# Fitting an antibody to an acidic patch on a DUF4250 protein

The surface this antibody covers is a stretch of helix and loop, with a little strand at one edge, where aspartates cluster around a phenylalanine, an alanine and a tyrosine. It belongs to our target, a bacterial DUF4250 domain-containing protein.

Target sequence: MKIDAEKTDINILLSIVNMKLRDDFSDLDDFSAYYDIKKEALEERLKNHGYEYSVSNKQFIKKA

Starting antibody Fv: VH: EVQLVQSGAEVKKPGESLKISCKGSGYTSTKYGIGWVRQMPGKGLEWMGYIYPHIGTTRYSEKFKVQVTISADKSISTAYLQWSSLKASDTAMYYCARRPFRKGRNYGFDVWGQGTLVTVSS VL: DIVMTQTPLSLSVTPGQPASISCRSSQSLQHSNGKNLLHWYLQKPGQSPQLLIYEASNRESGVPDRFSGSGSGTDFTLKISRVEAEDVGVYYCMQNLKGTFTFGQGTKVEIK

Structure prediction before any mutation:
Amino acid sequence: MKIDAEKTDINILLSIVNMKLRDDFSDLDDFSAYYDIKKEALEERLKNHGYEYSVSNKQFIKKA
Amino acid sequence: EVQLVQSGAEVKKPGESLKISCKGSGYTSTKYGIGWVRQMPGKGLEWMGYIYPHIGTTRYSEKFKVQVTISADKSISTAYLQWSSLKASDTAMYYCARRPFRKGRNYGFDVWGQGTLVTVSS
Amino acid sequence: DIVMTQTPLSLSVTPGQPASISCRSSQSLQHSNGKNLLHWYLQKPGQSPQLLIYEASNRESGVPDRFSGSGSGTDFTLKISRVEAEDVGVYYCMQNLKGTFTFGQGTKVEIK
Repeated sequence: MKIDAEKTDINILLSIVNMKLRDDFSDLDDFSAYYDIKKEALEERLKNHGYEYSVSNKQFIKKA
Repeated sequence: EVQLVQSGAEVKKPGESLKISCKGSGYTSTKYGIGWVRQMPGKGLEWMGYIYPHIGTTRYSEKFKVQVTISADKSISTAYLQWSSLKASDTAMYYCARRPFRKGRNYGFDVWGQGTLVTVSS
Repeated sequence: DIVMTQTPLSLSVTPGQPASISCRSSQSLQHSNGKNLLHWYLQKPGQSPQLLIYEASNRESGVPDRFSGSGSGTDFTLKISRVEAEDVGVYYCMQNLKGTFTFGQGTKVEIK
């Protein structure tokens, strides 16, 4: 499955990324390498929509 | 045959620079990361850091992050470990090892290089 | 940091007898997907380490079935059902949860 970090609907992107981090990958670096996604671009897009990566939770979570 | 072939043994003096290499063959390099592991004489194994060569992402052990640089040239399937200024305490065997990052499986380090002995002394 | 503690640090075994090595971690090694990110390696004299067991209990291809791994969370065990001369060396557990890697101190196995 190919994931387009720039064009995928943000709610769908968040859901897929968090599901894969929970189920299939040890951390964000492994996820990004597997899907050939620039980690910084993914983080920036989700941050622009109010989500930040939590290292302790291995999830993108809502920023206050 | 999957292989990681490391550069040869090195004898250096304190303050000299050094770059050692780890060349992978027999596998699809874009599906694996390369880690570096130190073993001091008579001691156990210590993870130093890793790199994903196809995207250039690195991670370092806190102990080593200011002491070494990890890099790669994906066009020749080669990872590097580099010191700008060696110390006598850097005398050790250095291994590279690959790890898969494919989903559904975590093998840790599944294939190891033969090691590069680095001796740093007067 | 996750601390890995192996016991014993040295083990002398009569050929054909079983051996058991314990590895304990300072934190649970269970990933949110249910898998334990704990691996076992053997370093034979003069050789590079080789993978024996991955994800606590899975034998790597080519590893004899006399090697088995078990445990979960913070407590793990490597067992050799019948030790052979070729099994001598230092055994290491290693964790790679959360993108870091930590080895235990090693357990030296010798034939007596």

None of these binders has been made or tested, so all structures and binding effects are predictions. Residues are numbered sequentially along each chain. Each mutant is built from, and compared with, the best design so far, called the template.

## 1. Heavy-chain F101K and N106Y

In CDR-H3, heavy-chain Phe101 rests against the target's Asp30, Ala33 and Tyr34, while Asn106 hydrogen-bonds to target Ser26. If lysine and tyrosine take their places, predicted binding goes down, and the template stays.

The mutant cannot be placed reliably on the target, so its contacts offer no explanation.

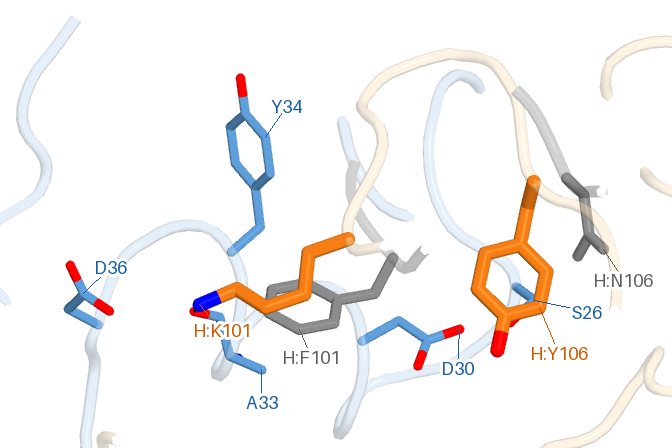
Heavy-chain F101K and N106Y, with old side chains gray, new ones orange, and target residues including Ser26, Asp30 and Tyr34 blue. Only one of the repeated predictions is pictured each time, with dashes for its possible hydrogen bonds; the text follows the consensus of the predictions, so the two can differ.

## 2. Heavy-chain R99E and light-chain H31W

Heavy-chain Arg99 forms a salt bridge with target Asp30, and light-chain His31 hydrogen-bonds to the target's Lys58 and Phe25 backbone. Predicted affinity after both replacements stands below the template's.

No trustworthy pose emerges. Glutamate would plausibly repel Asp30, though the bulky tryptophan may also contribute.

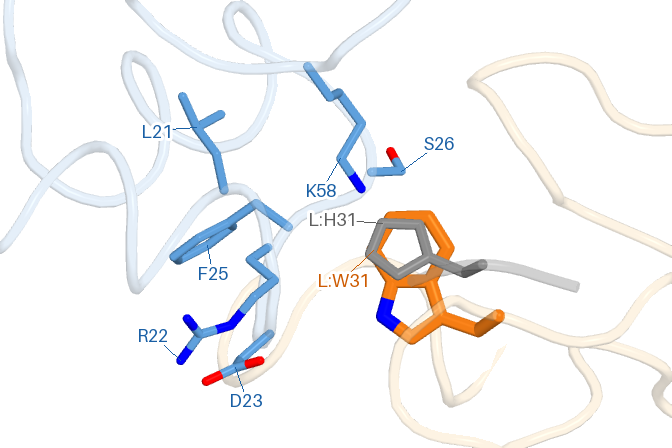
Light-chain H31W near target Phe25, Ser26 and Lys58.

## 3. Heavy-chain F101M and R102M

Heavy-chain Phe101 and Arg102 both lean on target Tyr34, and Phe101 also covers Asp30 and Ala33. With both changed to methionine, the antibody is expected to bind more loosely.

Its placement is again uncertain. Flexible methionines may cover this helix less well, but that is conjecture.

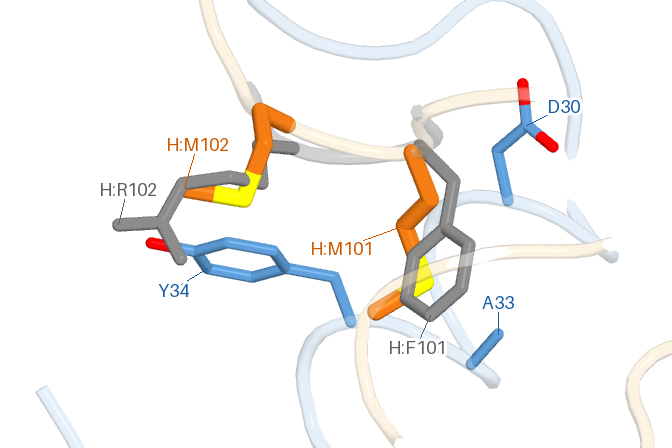
Heavy-chain F101M and R102M laid onto the template's pose, beside target Asp30, Ala33 and Tyr34.

## 4. Heavy-chain K103P

Heavy-chain Lys103, in CDR-H3, lies against the target's Asp24, Phe25 and Tyr34, with its charge near target Lys20. The proline mutant is predicted to be strongly affinity-enhancing and becomes the template.

Proline touches the same residues without bringing a positive charge toward Lys20. Relief of that repulsion is a likely reason for the gain, and the ring may also steady the loop by restricting its backbone. Elsewhere, heavy-chain Tyr52 gains a hydrogen bond to the target's Asp30 backbone.

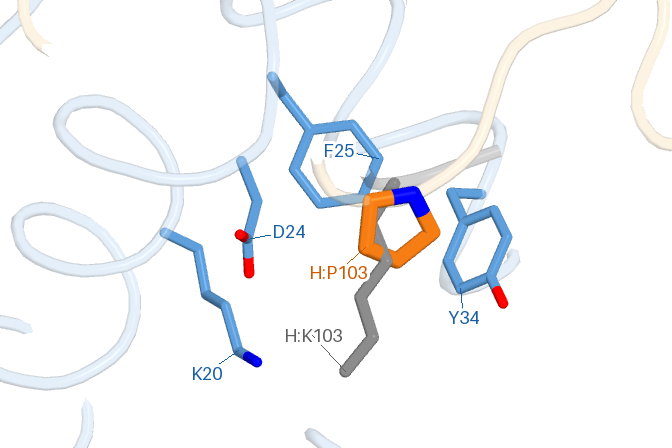
Heavy-chain K103P among target Lys20, Asp24, Phe25 and Tyr34.

## 5. Heavy-chain H54I and T57F

In the template's CDR-H2, heavy-chain His54 only grazes target Asp36, and Thr57 just reaches target Asp29. If they become isoleucine and phenylalanine, computed binding drops sharply.

Ile54 makes little contact, while Phe57 settles against the target's Asp29 and Lys39. Greasy side chains may deprive these charged groups of water without offering hydrogen bonds in return, though neither replacement can be blamed alone.

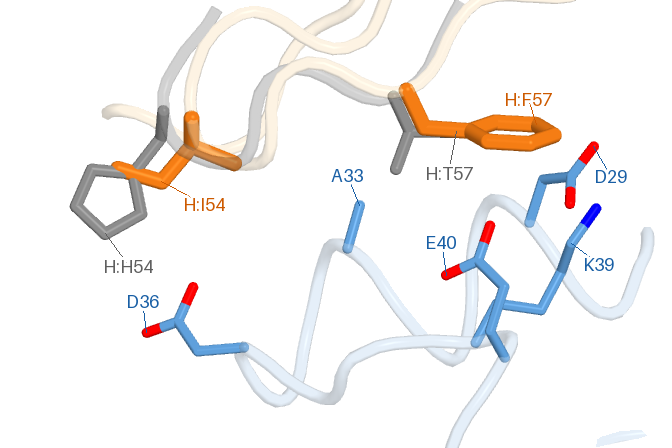
Heavy-chain H54I and T57F near target Asp29, Ala33, Asp36 and Lys39.

## 6. Heavy-chain Y52L

Heavy-chain Tyr52 lays its ring over the target's Asp29, Asp30 and Ala33, and hydrogen-bonds to both the side chain and backbone of Asp30. Modelled affinity with leucine here stands far below the template's.

Leucine still reaches Asp29 and Ala33 but loses Asp30, having no hydroxyl to offer. Heavy-chain Arg59 also ends up near the like-charged target Lys39, and light-chain Gly99 loses its backbone bond to target Asp27. The penalty may reflect these wider shifts as well as the missing tyrosine.

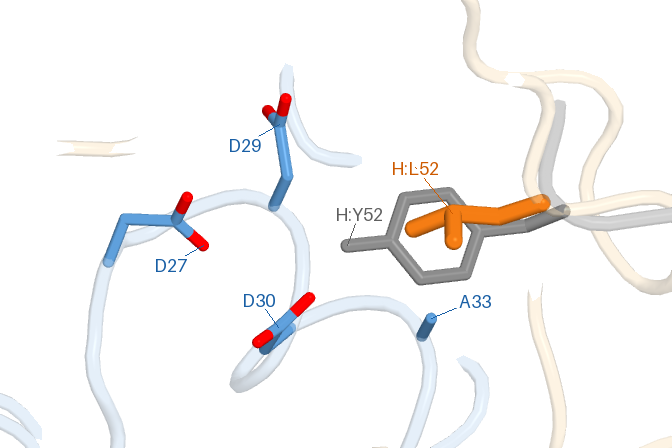
Heavy-chain Y52L beside target Asp27, Asp29, Asp30 and Ala33.

## 7. Heavy-chain H54N and light-chain L97Y

Heavy-chain His54 brushes target Asp36, and light-chain Leu97, in CDR-L3, has similarly faint contact with target Lys58. After replacement by asparagine and tyrosine, the antibody is predicted to bind tighter. Both join K103P in the template.

Asn54 hydrogen-bonds to the target's Asp36 and Ala33 backbone, a natural role for an amide. Tyr97 lies along Lys58 and makes a backbone hydrogen bond to it. Turning marginal contacts into specific ones probably explains the gain, but each replacement's share is unknown.

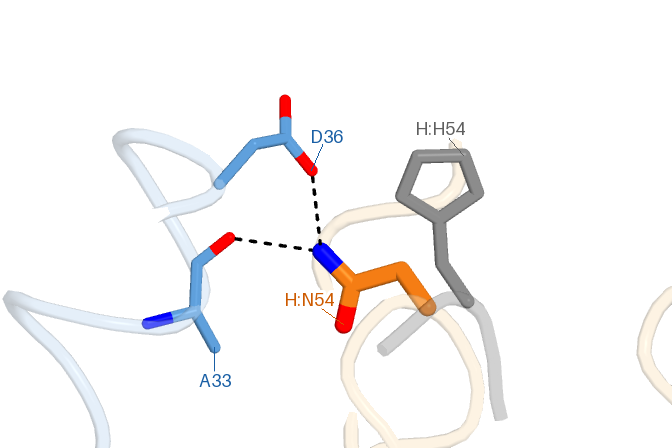
Heavy-chain H54N with target Ala33 and Asp36.

## 8. Heavy-chain R99Y

Tyrosine replaces heavy-chain Arg99, the CDR-H3 residue whose charge pairs with target Asp30. The prediction classes this mutant as affinity-lowering.

Tyr99 touches Asp30 and hydrogen-bonds to both it and target Ser26, while heavy-chain Tyr52 and Phe101 lose some contact with Asp30. Neutral hydrogen bonds seem a poor substitute for a salt bridge on so acidic a surface.

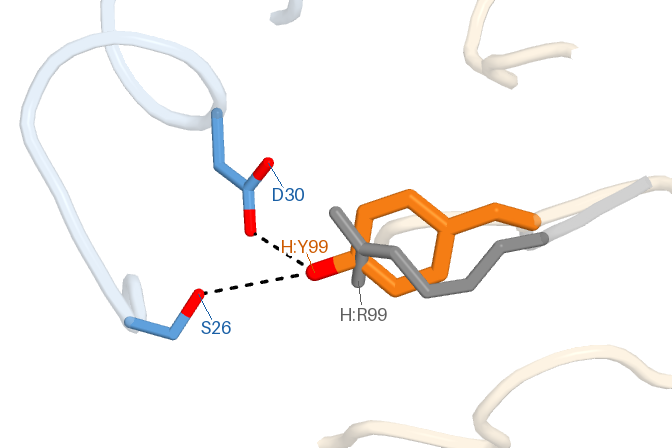
Heavy-chain R99Y with target Ser26 and Asp30.

## 9. Heavy-chain R102I and light-chain S32R

Heavy-chain Arg102 now only skims the target's Asp24, Phe25 and Tyr34. Light-chain Ser32, in CDR-L1, hydrogen-bonds to the backbone of target Arg22. If isoleucine and arginine go in, binding is expected to fall.

Ile102 hardly reaches Asp24, and Arg32 trades the serine's hydrogen bond for contact with target Gln59. Either that trade or the branched isoleucine in the loop could be responsible.

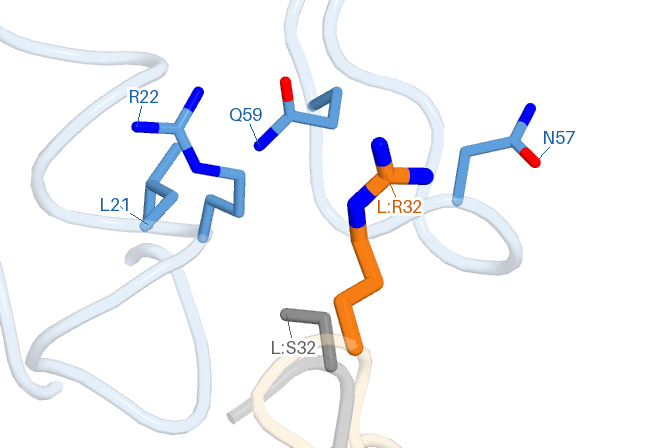
Light-chain S32R near target Leu21, Arg22, Asn57 and Gln59.

## 10. Light-chain S32R and K98L

The same replacement of light-chain Ser32, the partner of target Arg22, now comes with leucine for Lys98, which sits at the fringe of target Val55 and Ser56. Predicted affinity stands about level with the template's, and neither replacement is kept.

Arg32 rests on the target's Arg22 and Gln59, and Leu98 on Val55. The serine's bond therefore looks dispensable here. This casts suspicion on R102I in the previous mutant, unless Leu98 is offsetting a loss.

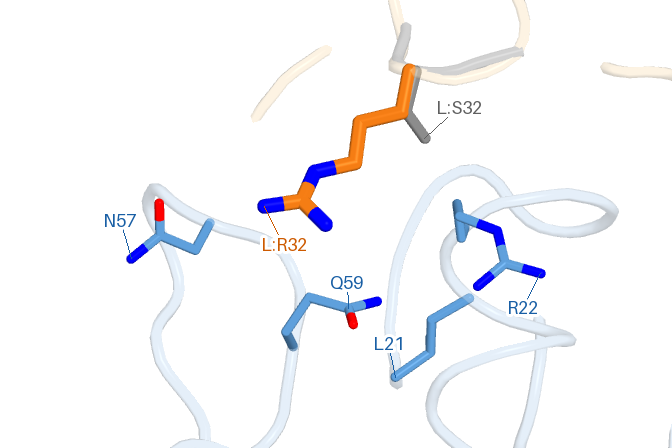
Light-chain S32R alongside target Leu21, Arg22, Asn57 and Gln59.

## 11. Heavy-chain N54D and G104L

Heavy-chain Asn54 bonds to the target's Ala33 and Asp36, and Gly104 makes a backbone-to-backbone hydrogen bond with target Asp24. With aspartate and leucine in their places, the antibody is predicted to bind far more loosely.

It adopts a different pose, in which Asp54 hydrogen-bonds to target Tyr34 and Leu104 finds no lasting partner. Aspartate may be repelled by Asp36, and leucine may not fit a close approach that glycine allows.

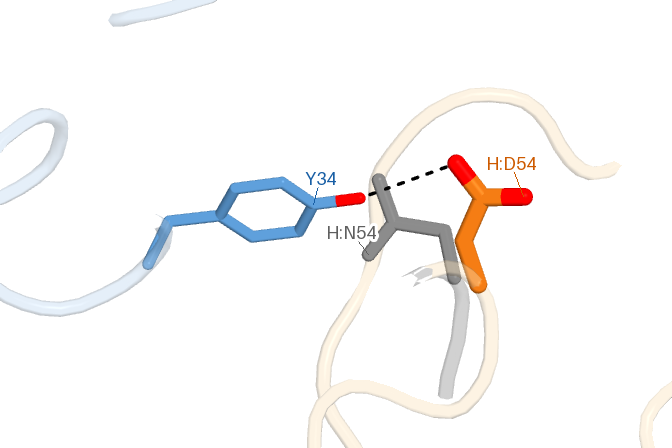
Heavy-chain N54D near target Tyr34, with the old binder laid onto the new pose.

## 12. Heavy-chain P103K

Heavy-chain Pro103, nestled against the target's Asp24, Phe25 and Tyr34, goes back to lysine. This mutant is computed to be affinity-lowering, so proline stays.

Lysine keeps those contacts but again approaches target Lys20. The reversal supports the idea that charge repulsion, loop flexibility or both count against it.

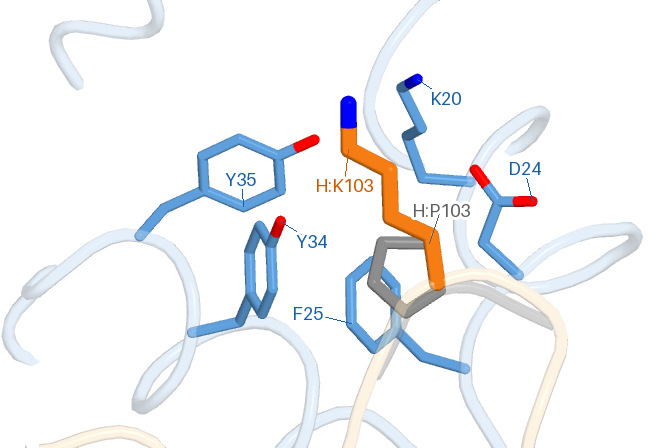
Heavy-chain P103K among target Lys20, Asp24, Phe25 and Tyr34.

## 13. Heavy-chain R99P

Heavy-chain Arg99 holds its salt bridge to target Asp30. If proline replaces it, predicted binding falls steeply.

Pro99 makes no consistent contact, and the loss spreads: heavy-chain Lys31 gives up a salt bridge to target Asp36, and Phe101 leaves target Ala33. Proline removes the charge, as tyrosine does, but offers no hydrogen bonds in return and may distort the base of CDR-H3.

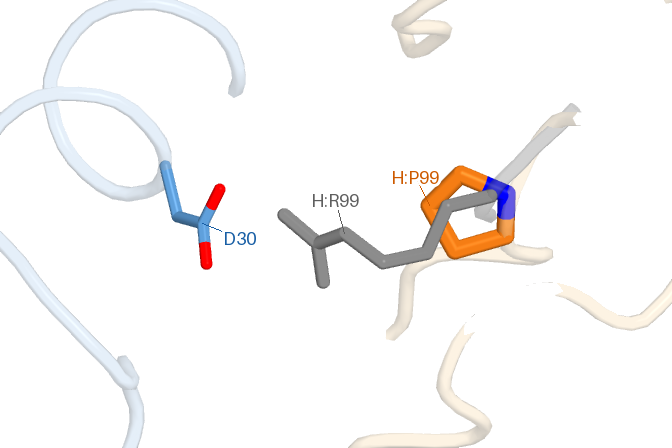
Heavy-chain R99P beside target Asp30.

## 14. Heavy-chain F101V and R102N

Heavy-chain Phe101 covers the target's Asp30, Ala33 and Tyr34, while Arg102 has only glancing contacts. Computed affinity with valine and asparagine roughly matches that of the template, which is retained.

Val101 sits against the target's Phe25, Asp30 and Tyr34, and Asn102 stays peripheral. An aromatic ring is apparently not essential at position 101, although the contacts do not reveal why this pair fares better than the methionines.

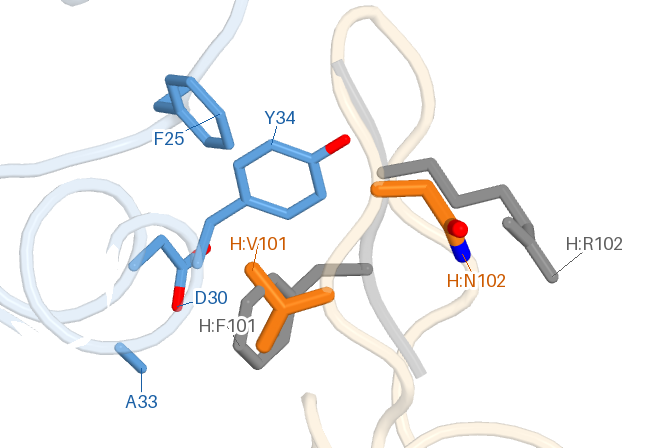
Heavy-chain F101V and R102N near target Phe25, Asp30, Ala33 and Tyr34.

## 15. Heavy-chain K31S and R102Y

Heavy-chain Lys31, in CDR-H1, forms a salt bridge with target Asp36, lies against Tyr34 and bonds to its backbone. Heavy-chain Arg102 merely brushes the target. After replacement by serine and tyrosine, the antibody is expected to bind more loosely.

Tyr102 gains contact with target Tyr34, but Ser31 holds on to nothing, and heavy-chain Asn54 also loses its bond to Asp36. The weakened grip on that aspartate is a plausible cause, though K31S is not tested alone.

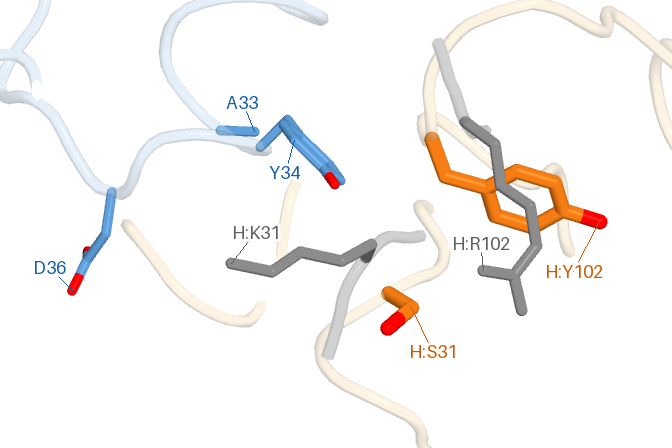
Heavy-chain K31S and R102Y with target Ala33, Tyr34 and Asp36.

## 16. Heavy-chain R102K and R105L

Heavy-chain Arg102 and Arg105, both in faint contact with target Asp24, become lysine and leucine. The mutant is predicted to be affinity-preserving, and the template is unchanged.

The new side chains remain on the margins, which probably explains why losing a positive charge matters little here. A new salt bridge between heavy-chain Arg59 and target Asp30 brings no evident net gain.

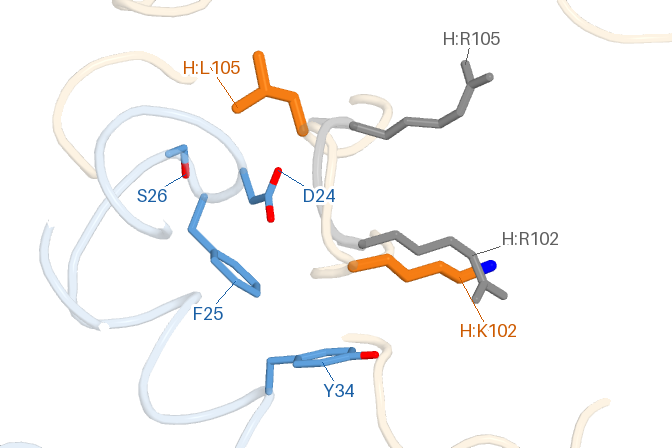
Heavy-chain R102K and R105L near target Asp24, Phe25, Ser26 and Tyr34.

## 17. Heavy-chain R102H and P103E

Heavy-chain Pro103 presses on the target's Asp24, Phe25 and Tyr34, which Arg102 only skims. If histidine goes in at 102 and glutamate at 103, modelled binding goes down.

His102 stays marginal. Glu103 gains a salt bridge to target Lys20 and a hydrogen bond to Tyr35, but sits close to the negative Asp24. With both charges nearby on the target, this spot may suit a neutral residue best, though the lost proline rigidity or the histidine could also matter.

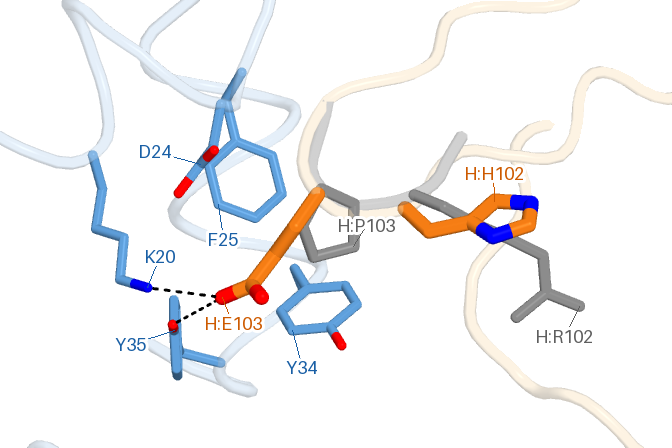
Heavy-chain R102H and P103E among target Lys20, Asp24, Tyr34 and Tyr35.

## 18. Heavy-chain Y52L

Leucine again replaces heavy-chain Tyr52, which still bonds to target Asp30, this time in a template carrying heavy-chain Asn54 and light-chain Tyr97. Predicted affinity stands about level with the template's, and tyrosine is kept.

Leucine loses Asp30 as before, and heavy-chain Lys31 lets go of the target's Tyr34 and Asp36. Heavy-chain Tyr50 bonds to target Asp29, as it also does in mutant 6, and now rests against it too. These contacts do not clearly explain the milder result, but the cost of a replacement evidently can depend on its background.

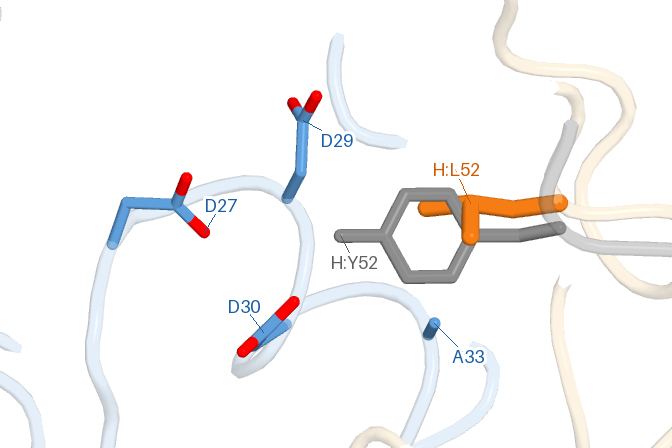
Heavy-chain Y52L with target Asp27, Asp29, Asp30 and Ala33.

## What this target wants from a binder

The best design is mutant 7, carrying heavy-chain H54N and K103P with light-chain L97Y. It is predicted to bind far better than the starting antibody, with moderate confidence in the modelled interface.

Final sequence: VH: EVQLVQSGAEVKKPGESLKISCKGSGYTSTKYGIGWVRQMPGKGLEWMGYIYPNIGTTRYSEKFKVQVTISADKSISTAYLQWSSLKASDTAMYYCARRPFRPGRNYGFDVWGQGTLVTVSS VL: DIVMTQTPLSLSVTPGQPASISCRSSQSLQHSNGKNLLHWYLQKPGQSPQLLIYEASNRESGVPDRFSGSGSGTDFTLKISRVEAEDVGVYYCMQNYKGTFTFGQGTKVEIK

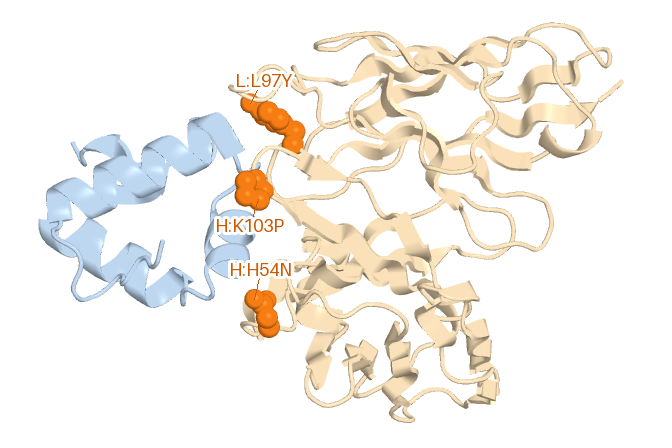
The final complex, with the target pale blue, the antibody pale orange, and side chains that differ from the start as orange spheres.

The predictions favor positive charges that meet the target's aspartates directly: heavy-chain Arg99 at Asp30, Lys31 at Asp36, and Arg59 at Asp27 and Asp29. The evidence is firmest for Arg99, while Arg59 is never varied. Against the target's Asp24, Phe25 and Tyr34, they favor a compact, neutral proline at heavy-chain 103, the clearest single gain.

Around these anchors, the favored design has an amide at heavy-chain 54, glycine at heavy-chain 104 and tyrosine at light-chain 97, each supported only by paired replacements. Heavy-chain 101 supplies hydrophobic contact through phenylalanine or, in one pairing, valine. Tyrosine is the safer choice at heavy-chain 52, while the peripheral heavy-chain positions 102 and 105 tolerate some change.

The predictions argue against either charge at heavy-chain 103, against giving up Arg99 and, more tentatively, against acidic or greasy replacements facing the target's aspartates. Extra contacts alone are a poor guide, since several mutants add them and still lose predicted affinity.